Client: This site mixes acidic side chains, exposed tyrosine and proline rings, and a strand with backbone available for hydrogen bonding. How does one small protein satisfy all three? The target is an RlpA-like double-psi beta-barrel domain-containing protein from Dothideomycetes.

Target: MQFLAIATLFGLAVATPMVEKRGPTHNGIATYYTQNGNAGSCGEYHNDGDYIVAISQQKPFTYNAHCGQTVTIKNTGGGGGDNHGVGRTINARVVDTCPECDPNHLDLSTGAFKALAGELQPLGQFNIEWHLN

Starting 80-residue minibinder: MLTLEEIRAMPSSLVLTEEEAEAIGNRIRELVLAENPDAFVQKKKKYYPGNRKALNVYVYIPGPDGEIVEFIERFELRLQ

Consultant: Every structure and binding verdict here comes from computation, not experiment. The binder's first strand pairs with target T34 and offers lysines to target D96, E100 and D107. Its second and third strands cover target Y63 and P99. Each mutant is compared with the parent sequence, the best design so far.

Client: What does E22->T do in the binder's second helix?

Consultant: Predicted affinity is about the same, so the mutation is not kept. The glutamate only grazes target N36, and threonine makes no lasting contact.

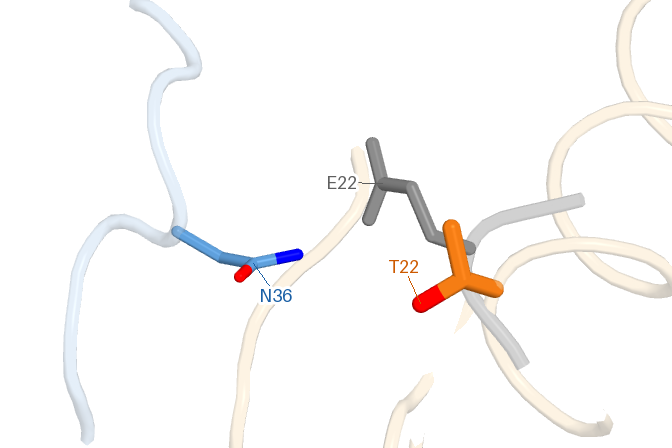
E22->T near target N36, with the old side chain gray, the new one orange and target residues blue. These views use one predicted model apiece and draw its polar contacts as dashes; a bond that most other predictions lack is treated as absent in the text.

Client: And K45->N, in the first strand?

Consultant: Predicted affinity rises sharply, and this becomes the parent sequence. Asparagine preserves the backbone pairing with target T34, adds a side-chain hydrogen bond to it, and rests against target N36. A short amide probably suits these nearby polar partners better than a long lysine.

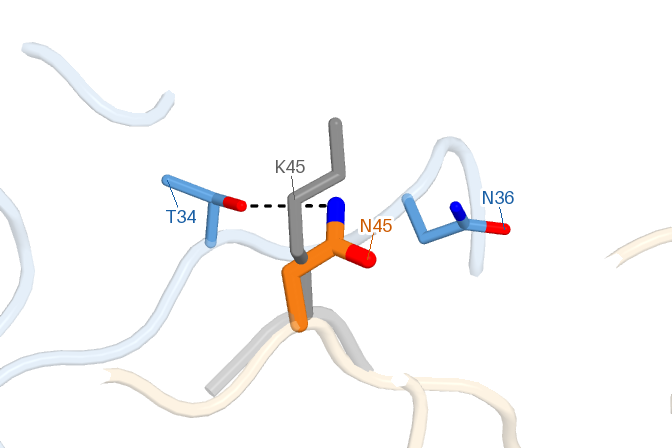
K45->N beside target T34 and N36.

Client: What about its neighbor, K46->R?

Consultant: That is predicted to impair binding severely. Arginine retains the salt bridges to target E100 and D107, but lies against D107 instead of target Y33. Charge alone seems insufficient, and the broad guanidinium group may fit poorly.

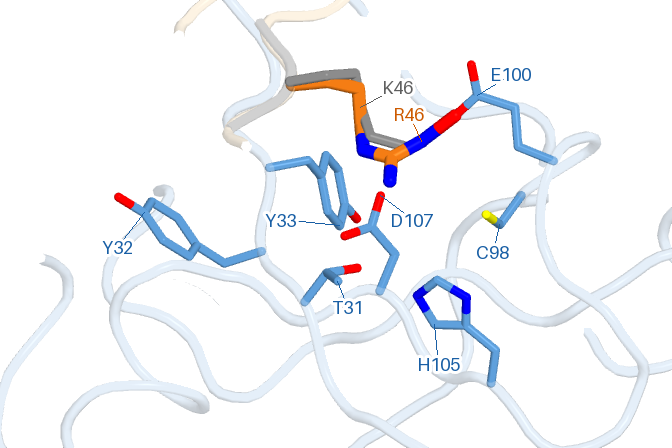
K46->R among target Y33, E100 and D107.

Client: K46->A + N56->T, which also alters the second strand?

Consultant: This is expected to be a much weaker binder. Alanine gives up the salt bridges and ring contact, while threonine loses a faint touch on target E100. The missing lysine is the likelier cause, though the mutations are not separated.

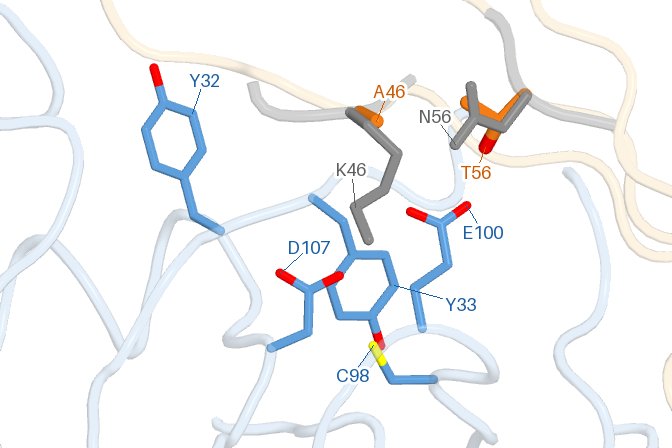
K46->A + N56->T with target Y33, E100 and D107.

Client: How does Y47->W fare, further along the first strand?

Consultant: Predicted affinity falls steeply. The binder's tyrosine spans target Y32, Y33 and T34 and hydrogen-bonds to T34. Tryptophan holds only Y32, suggesting that its larger ring cannot settle into the same space.

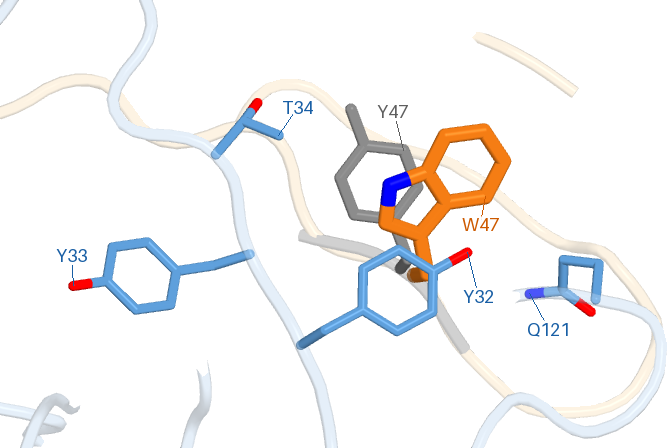
Y47->W against target Y32, Y33 and T34.

Client: And K46->P?

Consultant: It is predicted to impair binding greatly, with no reliable bound arrangement to inspect. Proline removes the charge and a backbone hydrogen-bond donor, so it may also distort the strand.

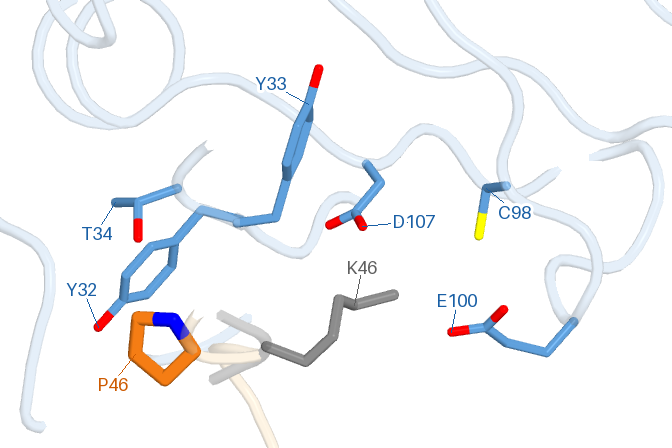
K46->P laid onto the parent sequence's pose, near target Y33, E100 and D107.

Client: What happens with Y47->N?

Consultant: Predicted affinity falls. Asparagine touches and hydrogen-bonds to target Y32 but leaves Y33 and T34. Binder N45 and Y48 also lose hydrogen bonds, so the ring may steady its neighbors.

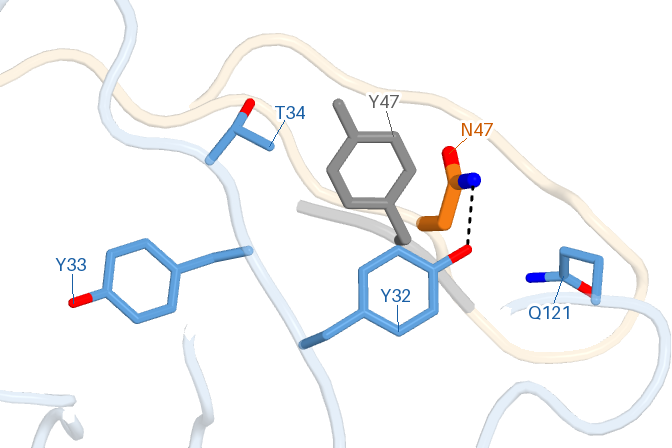
Y47->N with target Y32, Y33 and T34.

Client: Y58->K, in the second strand?

Consultant: A weaker binder is expected. Tyrosine lies over target P99 and E100 and hydrogen-bonds to the latter. Lysine still meets P99 and forms a salt bridge with E100, which apparently does not repay the loss of the ring.

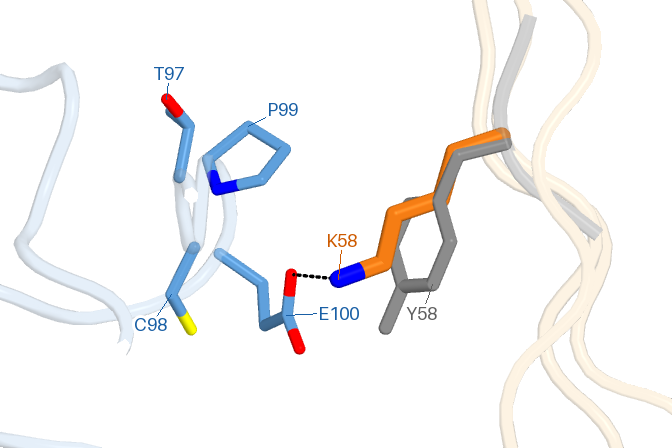
Y58->K beside target P99 and E100.

Client: What about E22->S + R29->L in the second helix?

Consultant: Predicted affinity holds level, and the parent sequence stays. Neither new residue engages the target steadily, so the hydrogen bond from binder R29 to target N38 looks dispensable.

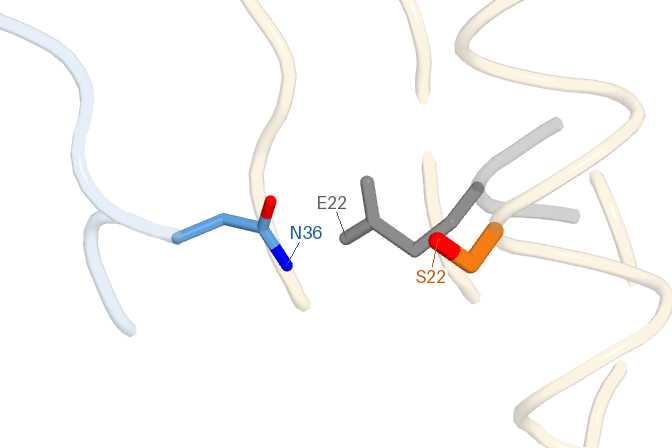
E22->S near target N36.

Client: And E22->N + Y48->N, pairing that helix with the first strand?

Consultant: The pair is predicted to impair binding. Binder position 22 still brushes target N36, but position 48 loses its backbone hydrogen bond to target Q121. The side-chain bond from binder N45 to target T34 goes too.

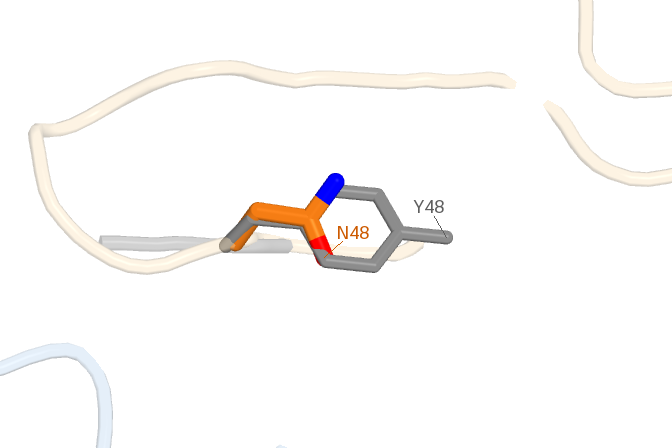
Y48->N in the double mutant.

Client: What does Y48->N do alone?

Consultant: Predicted affinity falls a long way. The bond to target Q121 disappears, and binder Y47 loses its contact with target Y33 and hydrogen bond to T34. Asparagine may unsettle this end of the strand. The contacts do not clearly explain why the double mutant suffers less.

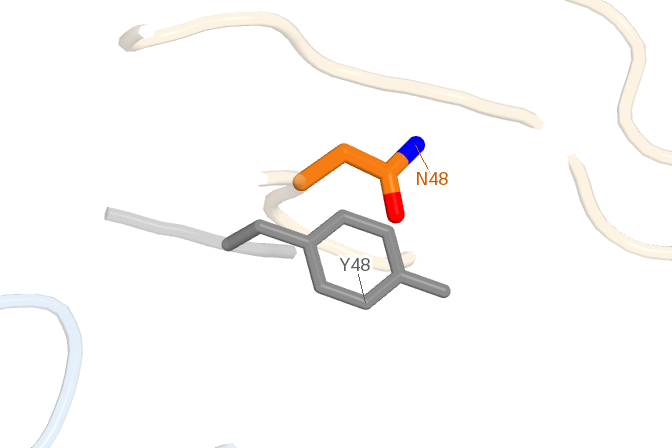
Y48->N as a single mutation.

Client: How about N45->L?

Consultant: This mutant is expected to bind far more weakly. Leucine keeps the backbone pairing with target T34 and contact with N36, but its side chain cannot hydrogen-bond. Binder Q42 and Y47 each lose a hydrogen bond as well. Polarity seems to matter here.

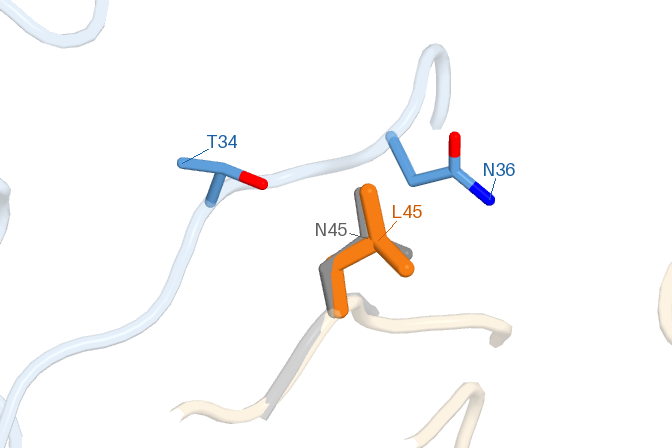
N45->L beside target T34 and N36.

Client: Y60->I, in the second strand?

Consultant: Predicted affinity falls. Tyrosine bridges target Y63 and P99, whereas isoleucine reaches only Y63. Binder I72 replaces F71 against target P99, suggesting a shift in the hydrophobic packing.

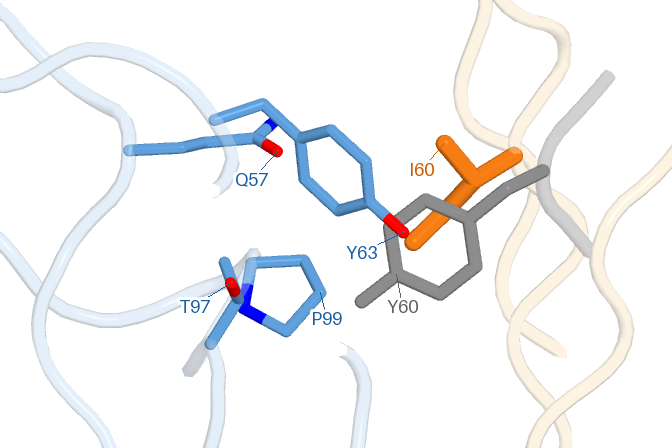
Y60->I with target Y63 and P99.

Client: And Y47->F?

Consultant: Predicted binding is essentially unchanged, so tyrosine stays. Phenylalanine covers target Y32, Y33 and T34 without the hydrogen bond. Set beside tryptophan and asparagine, it suggests that the ring's size and shape matter more than the hydroxyl.

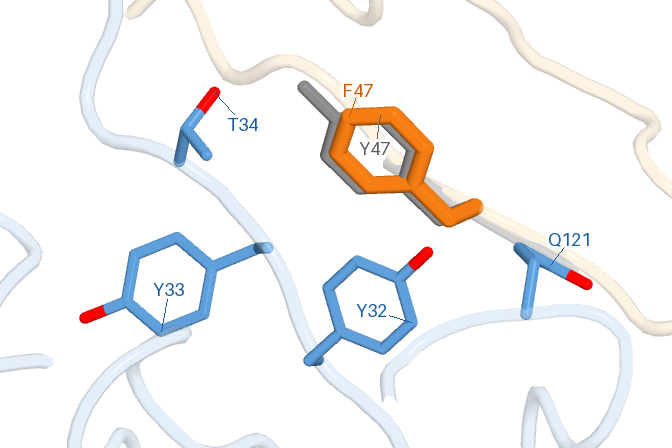
Y47->F against target Y32, Y33 and T34.

Client: What of K46->D + N51->H, reaching into the following loop?

Consultant: Together they are predicted to impair binding. Aspartate puts negative charge beside target D107, and binder K44 switches its salt bridge from target D96 to D107. Histidine sits more fully against target Q121. Either adjustment might soften the loss, but neither is isolated.

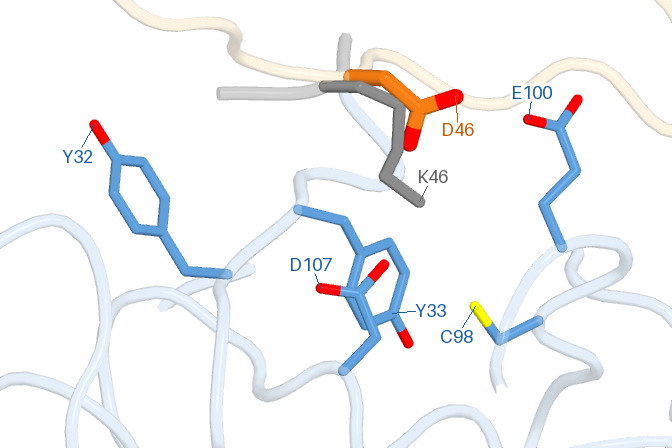
K46->D among target Y33, E100 and D107.

Client: I68->P + V69->M, where a loop enters the third strand?

Consultant: Predicted affinity rises, and both mutations join the parent sequence. Proline meets target T62, where isoleucine has no stable contact, and methionine takes over from valine against target Y63. Broader coverage may explain the gain, though neither mutation can take sole credit.

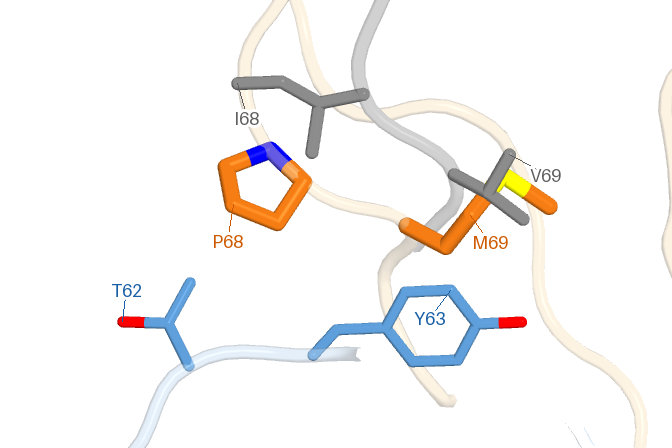
I68->P + V69->M beside target T62 and Y63.

Client: What does N45->S do?

Consultant: Predicted affinity hardly moves, and asparagine is retained. Serine keeps the backbone pairing with target T34, while its side chain bonds to target N36 instead. Either small polar residue seems able to find a partner.

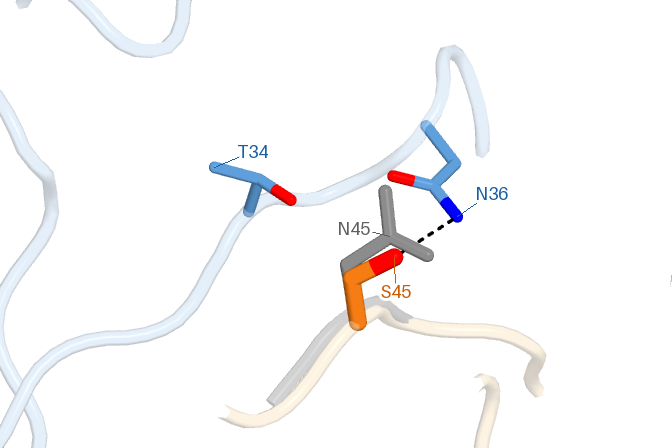
N45->S with target T34 and N36.

Client: And Y48->K?

Consultant: This is expected to be a stronger binder, and it becomes the parent sequence. Unlike asparagine, lysine preserves the backbone hydrogen bond to target Q121. It forms no salt bridge, but binder Q42, K43 and P49 gain contacts with target A39, N36 and G124 respectively, so the benefit may be indirect.

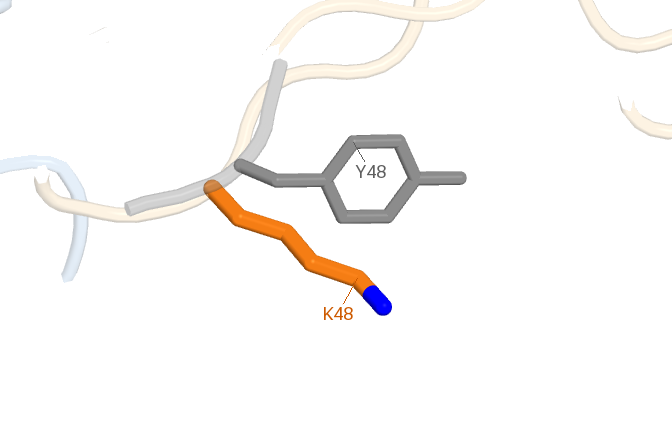
Y48->K in close-up.

Client: How about N45->L + Y60->F?

Consultant: Predicted affinity falls sharply, so neither is kept. Leucine again forfeits the side-chain bond to target T34, while phenylalanine maintains contact with target Y63 and P99. Leucine's result on its own makes it the likelier cause.

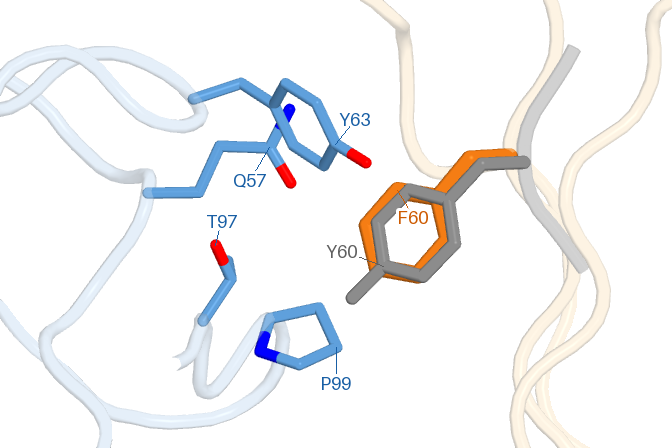
Y60->F with target Y63 and P99.

Client: Which design comes out best overall?

Consultant: The one carrying K45->N + Y48->K + I68->P + V69->M. It is expected to be a far stronger binder than the start, and its interface is modelled with confidence.

Final sequence: MLTLEEIRAMPSSLVLTEEEAEAIGNRIRELVLAENPDAFVQKKNKYKPGNRKALNVYVYIPGPDGEPMEFIERFELRLQ

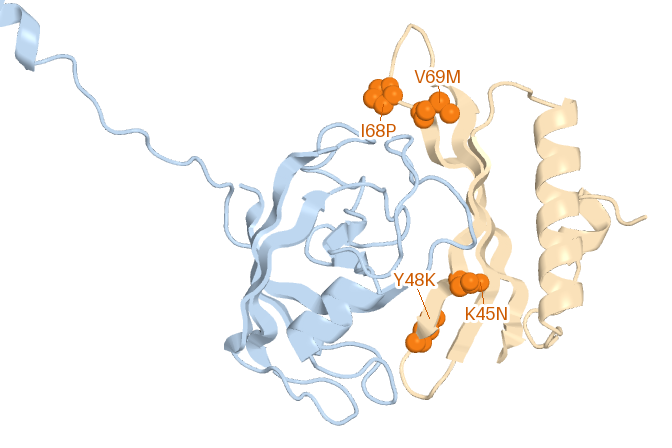
The final complex, with the target pale blue, the binder pale orange and side chains that differ from the start as orange spheres.

Client: So what does this target want from a binder?

Consultant: The predictions favor a strand paired with target T34 and carrying closely fitted side chains. Binder position 45 prefers a small hydrogen-bonding residue, asparagine or serine. Position 46 calls for lysine facing target E100 and D107, and position 47 for tyrosine or phenylalanine across target Y32, Y33 and T34. At binder position 48, lysine does best of those tried, with its backbone bonded to target Q121.

Around target Y63 and P99, the predictions favor the binder's tyrosines at 58 and 60, with its P68 and M69 pair extending the coverage to target T62. Binder helix positions 22 and 29 appear tolerant.

On the binder, they argue against leucine at 45, replacing K46 even with arginine, tryptophan at 47, asparagine at 47 or 48, and trading rings for lysine at 58 or isoleucine at 60. Matching charge or adding bulk does not appear to be enough unless the shape also fits.